User: The starting design is a 65-residue minibinder: ELSRFELGILYLINATKNAYDLAKKIVDDNDDDDDDDDDELNLLFFFLFPLFLKKSVEEFKKALQ
Its target is a DUF4252 domain-containing protein from Bacteroidia: MKKTLSILSLIFLFTTVVEAQTIDKFFKKYSNDDNFEYISVGKGMMKFASIFTDYSVLTDGTLETVSSLKVLKLKKESATETLSDKFTKEIEKLIEKGDFETSLEKRDKNSRTYIYKRVDKRANADVIVYSKDITGVSVVWLKGKTSQEEAERFQEEKATKGKEE
How does the binder sit?

Reply: The complexes and the effects on binding are all computed, not measured. Two binder helices cover a largely hydrophobic surface. On the first, I9, L12, I13 and T16 lie against target strand residues including L69, V129, V140 and L142. On the second, F46, F49, P50, V57 and F60 meet helical parts of the target between M45 and L58. This design is the initial template, the running best on which each candidate is built.

User: What does F49I do to the binder?

Reply: F49, in the second helix, nestles among target V41, M45, M46 and A49. Isoleucine is predicted to be very harmful, and no reliable pose emerges. A smaller, branched side chain probably cannot fill the ring's space.

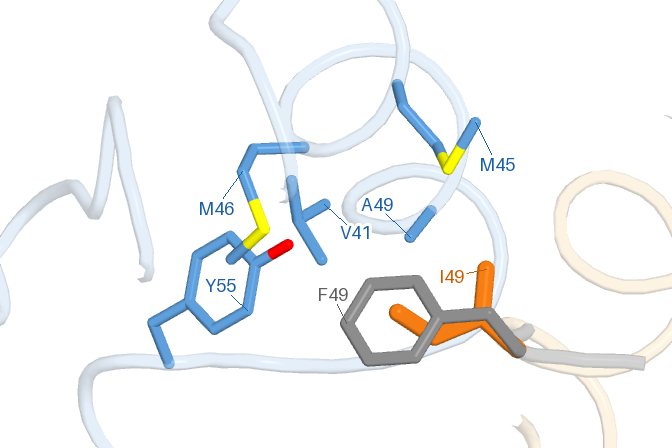
Binder F49I near target V41, M45, M46 and A49, with the old side chain gray, the new one orange and target residues blue. These views use one predicted model apiece and draw its polar contacts as dashes; some don't hold up in repeat predictions, and the text doesn't count them.

User: And F45Y?

Reply: One turn earlier, binder F45 rests on target V41. The candidate comes out behind in the prediction. Its placement is uncertain, so a poorly accommodated hydroxyl is only a guess at the cause.

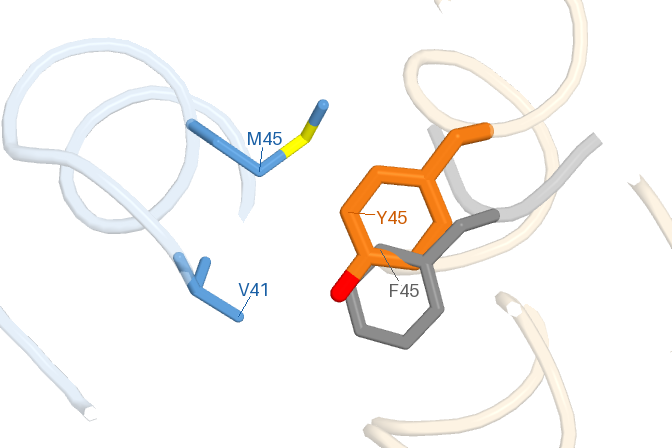
Binder F45Y beside target V41 and M45.

User: What about E6F together with F49I?

Reply: E6, in the binder's first helix, touches target L104 and I115, while F49 sits in the patch around target M46. The pair is predicted to diminish binding sharply and yields no dependable pose. F49I is damaging alone, so the part played by E6F is unknown.

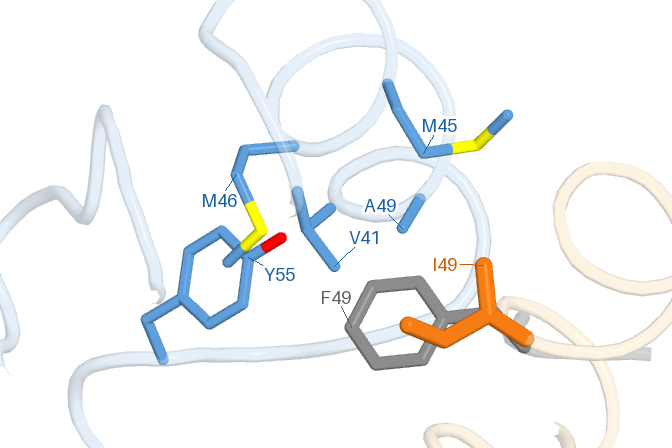
The binder's F49I mutation amid target V41, M45, M46 and A49.

User: How does R4K fare?

Reply: Binder R4, early in the first helix, leans on target D60. The swap is predicted to be harmless, but offers no gain and is not kept. Lysine holds the same contact, plausibly because it is also long and positively charged.

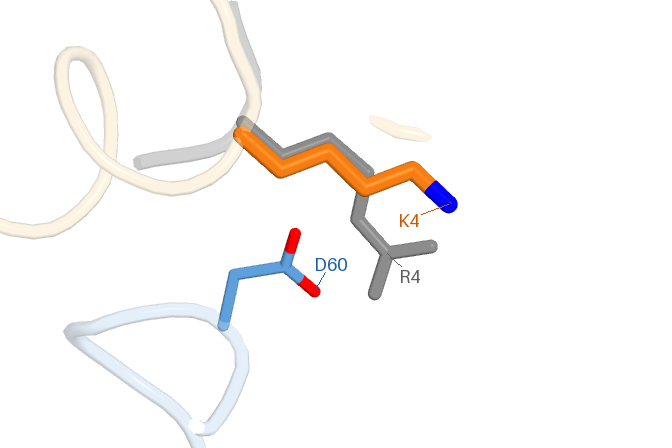
Binder R4K next to target D60.

User: Suppose G8L and T16V come together?

Reply: In the binder's first helix, G8 grazes target L58 and T16 rests on target L69. The modelled interface deteriorates badly, with no settled pose. Leucine might crowd the space glycine leaves, or threonine's hydroxyl might matter, but the effects cannot be separated.

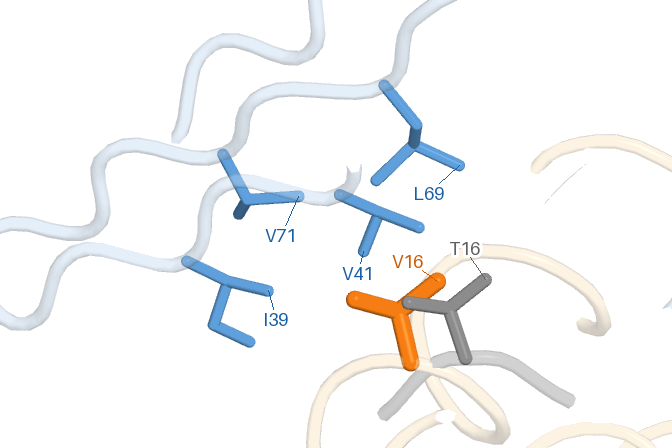
Binder T16V with target I39, V41, L69 and V71.

User: What happens with Y11F?

Reply: Binder Y11, also in the first helix, only brushes target L58. Predicted binding is essentially unchanged, and the template stays. Phenylalanine makes the same glancing contact, suggesting that the hydroxyl adds little.

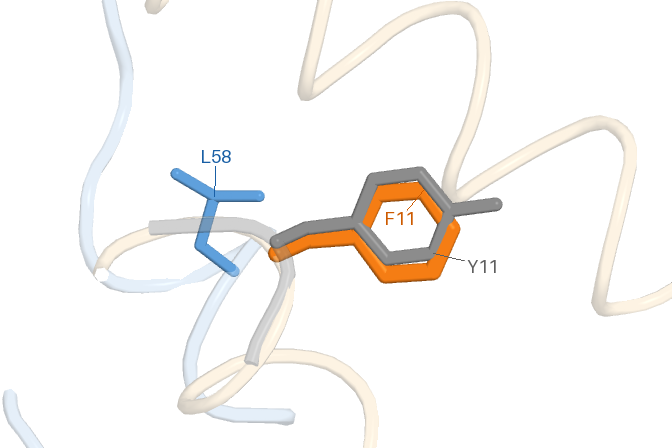
Binder Y11F alongside target L58.

User: And F49E?

Reply: This replaces the binder ring lying against target V41, M45, M46 and A49. The candidate falls far behind in the prediction and cannot be placed reliably. Losing the ring and putting a charge among nonpolar groups are both likely costs.

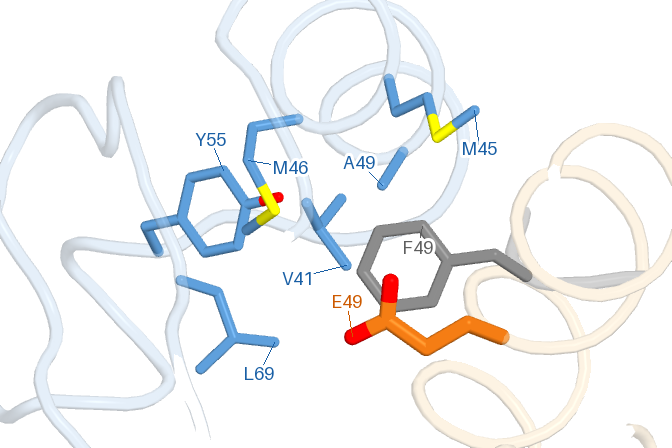
Binder F49E among target V41, M45, M46, A49, Y55 and L69.

User: What does I9L change?

Reply: Binder I9 touches target L142 and forms a backbone-to-backbone hydrogen bond with target L58. The prediction is about level, so I9 stays. Leucine retains both interactions and also reaches target I115 and V129. Either hydrophobic shape seems to serve, and extra contacts need not mean a better design.

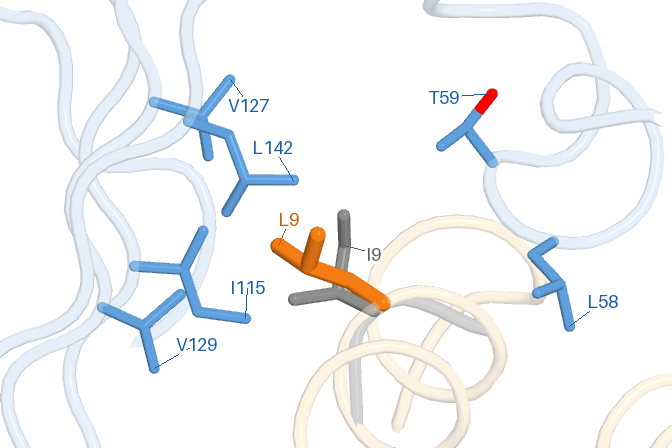
Binder I9L with target L58, I115, V129 and L142.

User: How about F49M?

Reply: Methionine takes over from the binder ring between target V41, M45, M46 and A49. It is predicted to be harmful, though less so than isoleucine or glutamate. The pose is uncertain, but a flexible, unbranched hydrophobic chain may partly imitate phenylalanine.

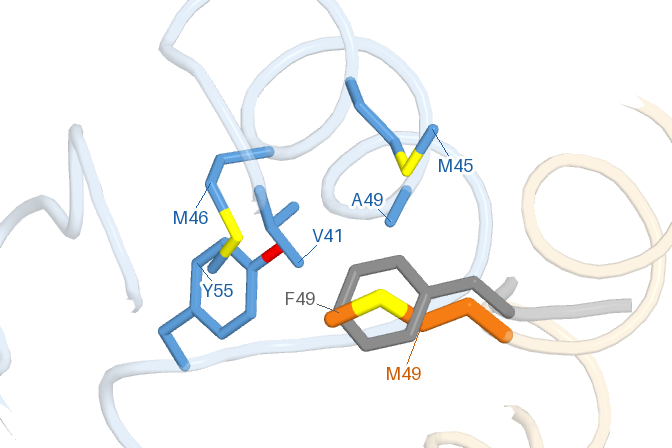
Binder F49M facing target V41, M45, M46 and A49.

User: And I13V?

Reply: Binder I13 lies on target V129 and V140. Shortening it is predicted to be harmless, with no advantage to carry forward. Valine keeps only target V140, while binder I9 picks up target I115 and binder V57 meets the target's own V57. These adjustments may offset the loss.

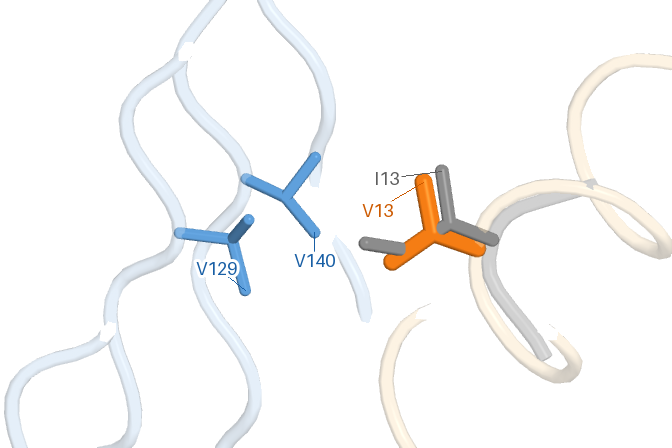
Binder I13V near target V129 and V140.

User: What comes of L44A?

Reply: Binder L44, in the second helix, has no lasting contact with the target. The modelled interface holds steady, and the template is unchanged. Alanine makes no lasting contact either, which probably explains the tolerance.

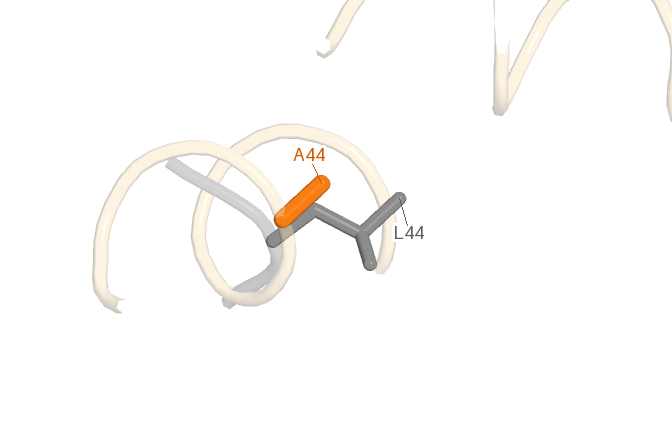
Binder L44A, with no target residue close enough to draw.

User: What about F49V?

Reply: The binder again gives up the ring that meets target V41, M45, M46 and A49. Valine is predicted to diminish binding greatly, leaving no trustworthy pose. Like isoleucine, it branches near the backbone and probably cannot span the patch, so hydrophobicity alone seems insufficient.

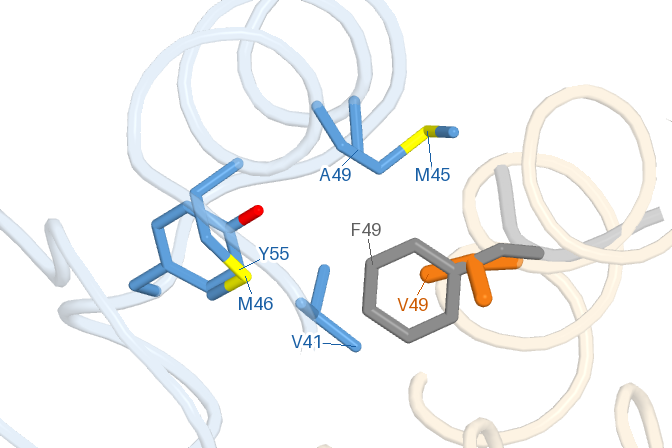
Binder F49V laid onto the earlier design's pose, near target V41, M45, M46 and A49.

User: And E6V with L53N?

Reply: Binder E6 contacts target L104 and I115, and L53, in the second helix, contacts target loop residues T53 and Y55. This candidate comes out far behind in the prediction, without a clear placement. Polar asparagine may be a poor substitute against the tyrosine ring, but neither mutation is isolated.

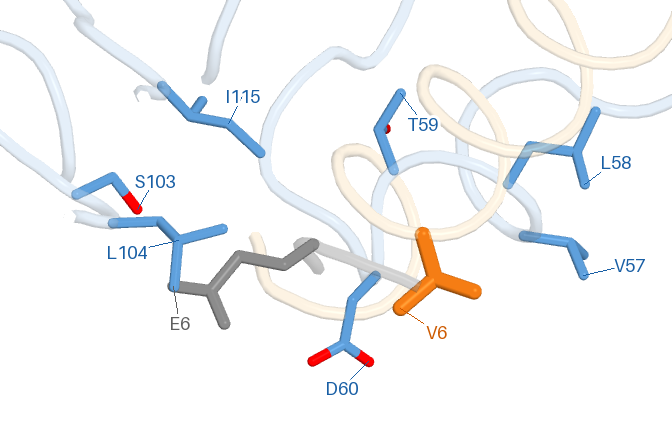
Binder E6V laid onto the earlier design's pose, near target S103, L104 and I115.

User: What does E6D do?

Reply: It shortens the binder glutamate lying against target L104 and I115 while keeping the charge. The modelled interface improves greatly, and this candidate becomes the template. Aspartate retains those contacts, and also touches and hydrogen-bonds to target S103, probably because the shorter chain positions its carboxylate well. Elsewhere, binder L10 gains target I115, binder K54 gains target T53, and binder K17 hydrogen-bonds to target S138.

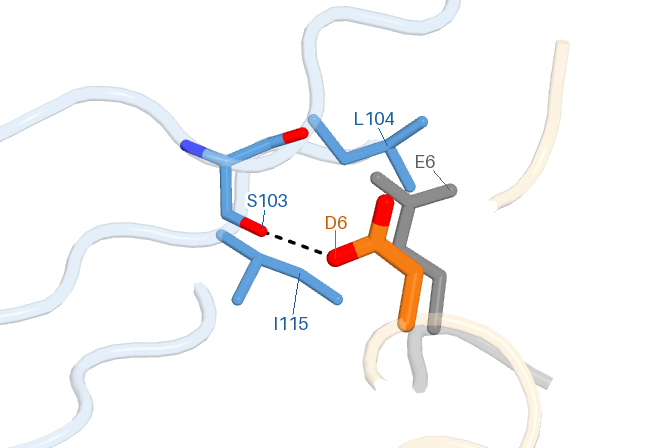
Binder E6D beside target S103, L104 and I115.

User: How do L2P and K17I fare together?

Reply: Binder L2, in the opening loop, touches target L104, and K17, in the first helix, has that hydrogen bond to target S138. The pair is predicted to be helpful, and both join D6 in the template. Proline keeps target L104, while isoleucine trades the hydrogen bond for contact with target V71. Binder I13 gains target L142, and binder F5 loses target V127. Proline may stiffen the loop and isoleucine may extend the hydrophobic face, but neither can take sole credit.

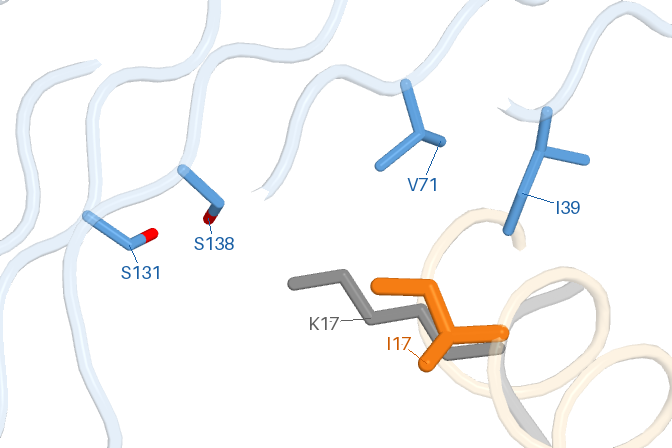
Binder K17I with target I39, V71, S131 and S138.

User: What happens with F45Q?

Reply: In this template, binder F45 touches target V41 and M45. Predicted binding barely moves, and the mutation is not adopted. Glutamine keeps target M45; binder L12 and F47 gain target L142 and F48 respectively, while binder I17 loses target V71. The ring seems dispensable here. The contacts do not explain why tyrosine fares worse, though its template differs.

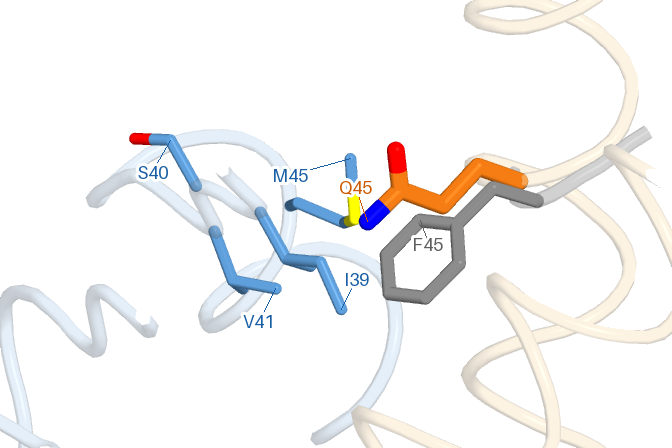
Binder F45Q near target I39, S40, V41 and M45.

User: And E1S?

Reply: E1, at the binder's tip, skims target L104. The candidate draws level in the prediction, leaving the template as it is. Serine has no persistent contact, although binder F5 gains target V127 and binder L12 gains target L142. The terminal side chain apparently matters little.

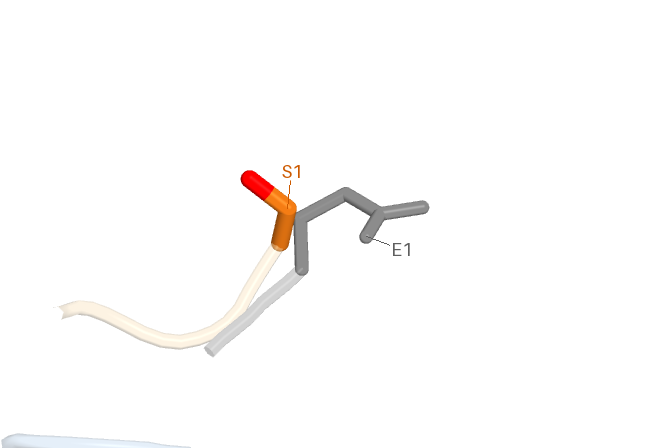
Binder E1S, with no target residue near enough to show.

User: What about D6E?

Reply: Binder D6 hydrogen-bonds to target S103 and sits against S103, L104 and I115. Restoring glutamate is predicted to be very harmful. It keeps those neighbours but loses the hydrogen bond, and binder I13 loses target L142. Together with E6D, this suggests that precise reach matters, since the charge is identical.

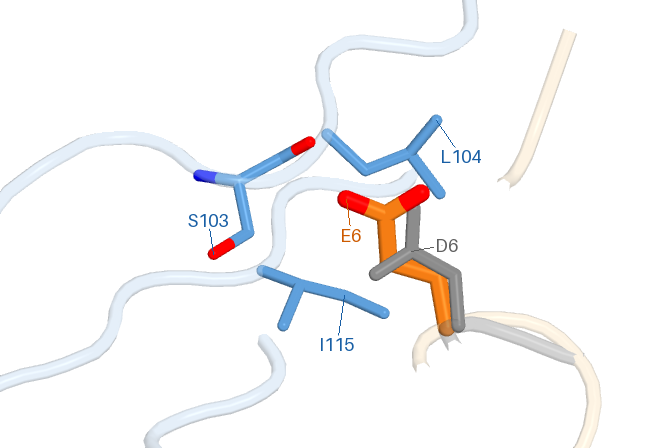
Binder D6E next to target S103, L104 and I115.

User: And Y11I?

Reply: Binder Y11 makes only glancing contact with target L58. With isoleucine, the modelled interface deteriorates. The new residue presses more fully on L58, binder F5 gains target S103 and V127, and binder I9 also reaches V127. However, binder L12, I17 and F49 lose target L58, V71 and V41 respectively. Since phenylalanine is tolerated, branching near the backbone may be shifting how the helix sits.

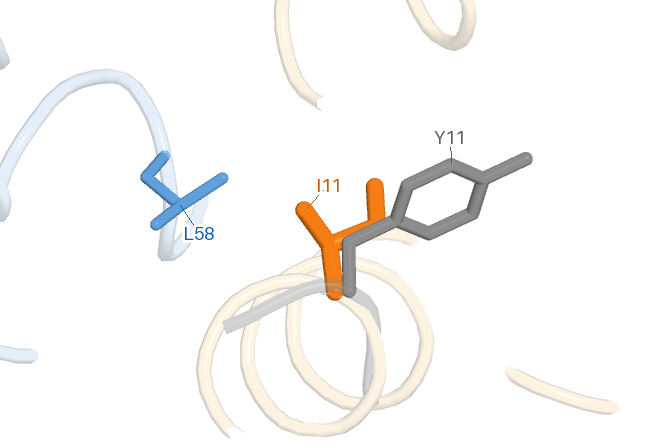
Binder Y11I beside target L58.

User: Which design is best overall?

Reply: The one carrying L2P, E6D and K17I, which comes out far ahead of the start in the prediction and has a confidently modelled interface: EPSRFDLGILYLINATINAYDLAKKIVDDNDDDDDDDDDELNLLFFFLFPLFLKKSVEEFKKALQ

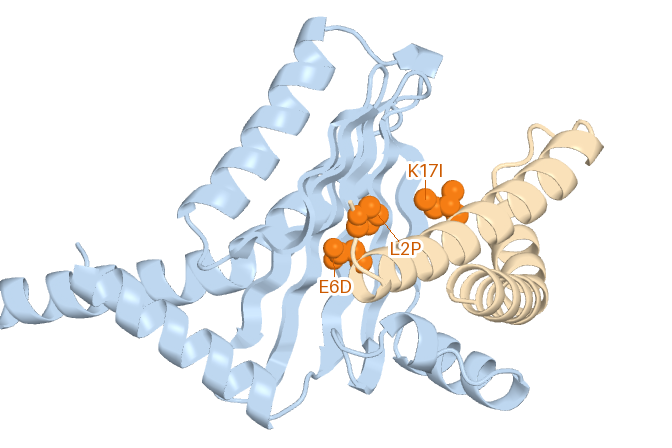
The final complex, with the target pale blue, the binder pale orange and side chains that differ from the start as orange spheres.

User: So what does this target want from a binder?

Reply: The predictions favor a broad hydrophobic face with a precisely placed polar contact. The clearest binder preferences are aspartate at position 6, hydrogen-bonding to target S103, and phenylalanine at 49, against target V41, M45, M46 and A49. Aliphatic residues at binder 9 and 13 cover the target's strands with some freedom of shape, and P2 with I17 is favored as a pair. Either arginine or lysine at binder 4 suits target D60, and either tyrosine or phenylalanine serves at 11. Binder L12, F46, P50, V57 and F60 add nonpolar contacts, though no candidate tests them.

Binder positions 1 and 44 appear tolerant, and 45 accepts glutamine in the final template. The predictions argue against glutamate at 6, isoleucine at 11, tyrosine at 45 and every replacement tried at 49, especially branched or charged ones. They also disfavor G8L with T16V and E6V with L53N, although only as pairs.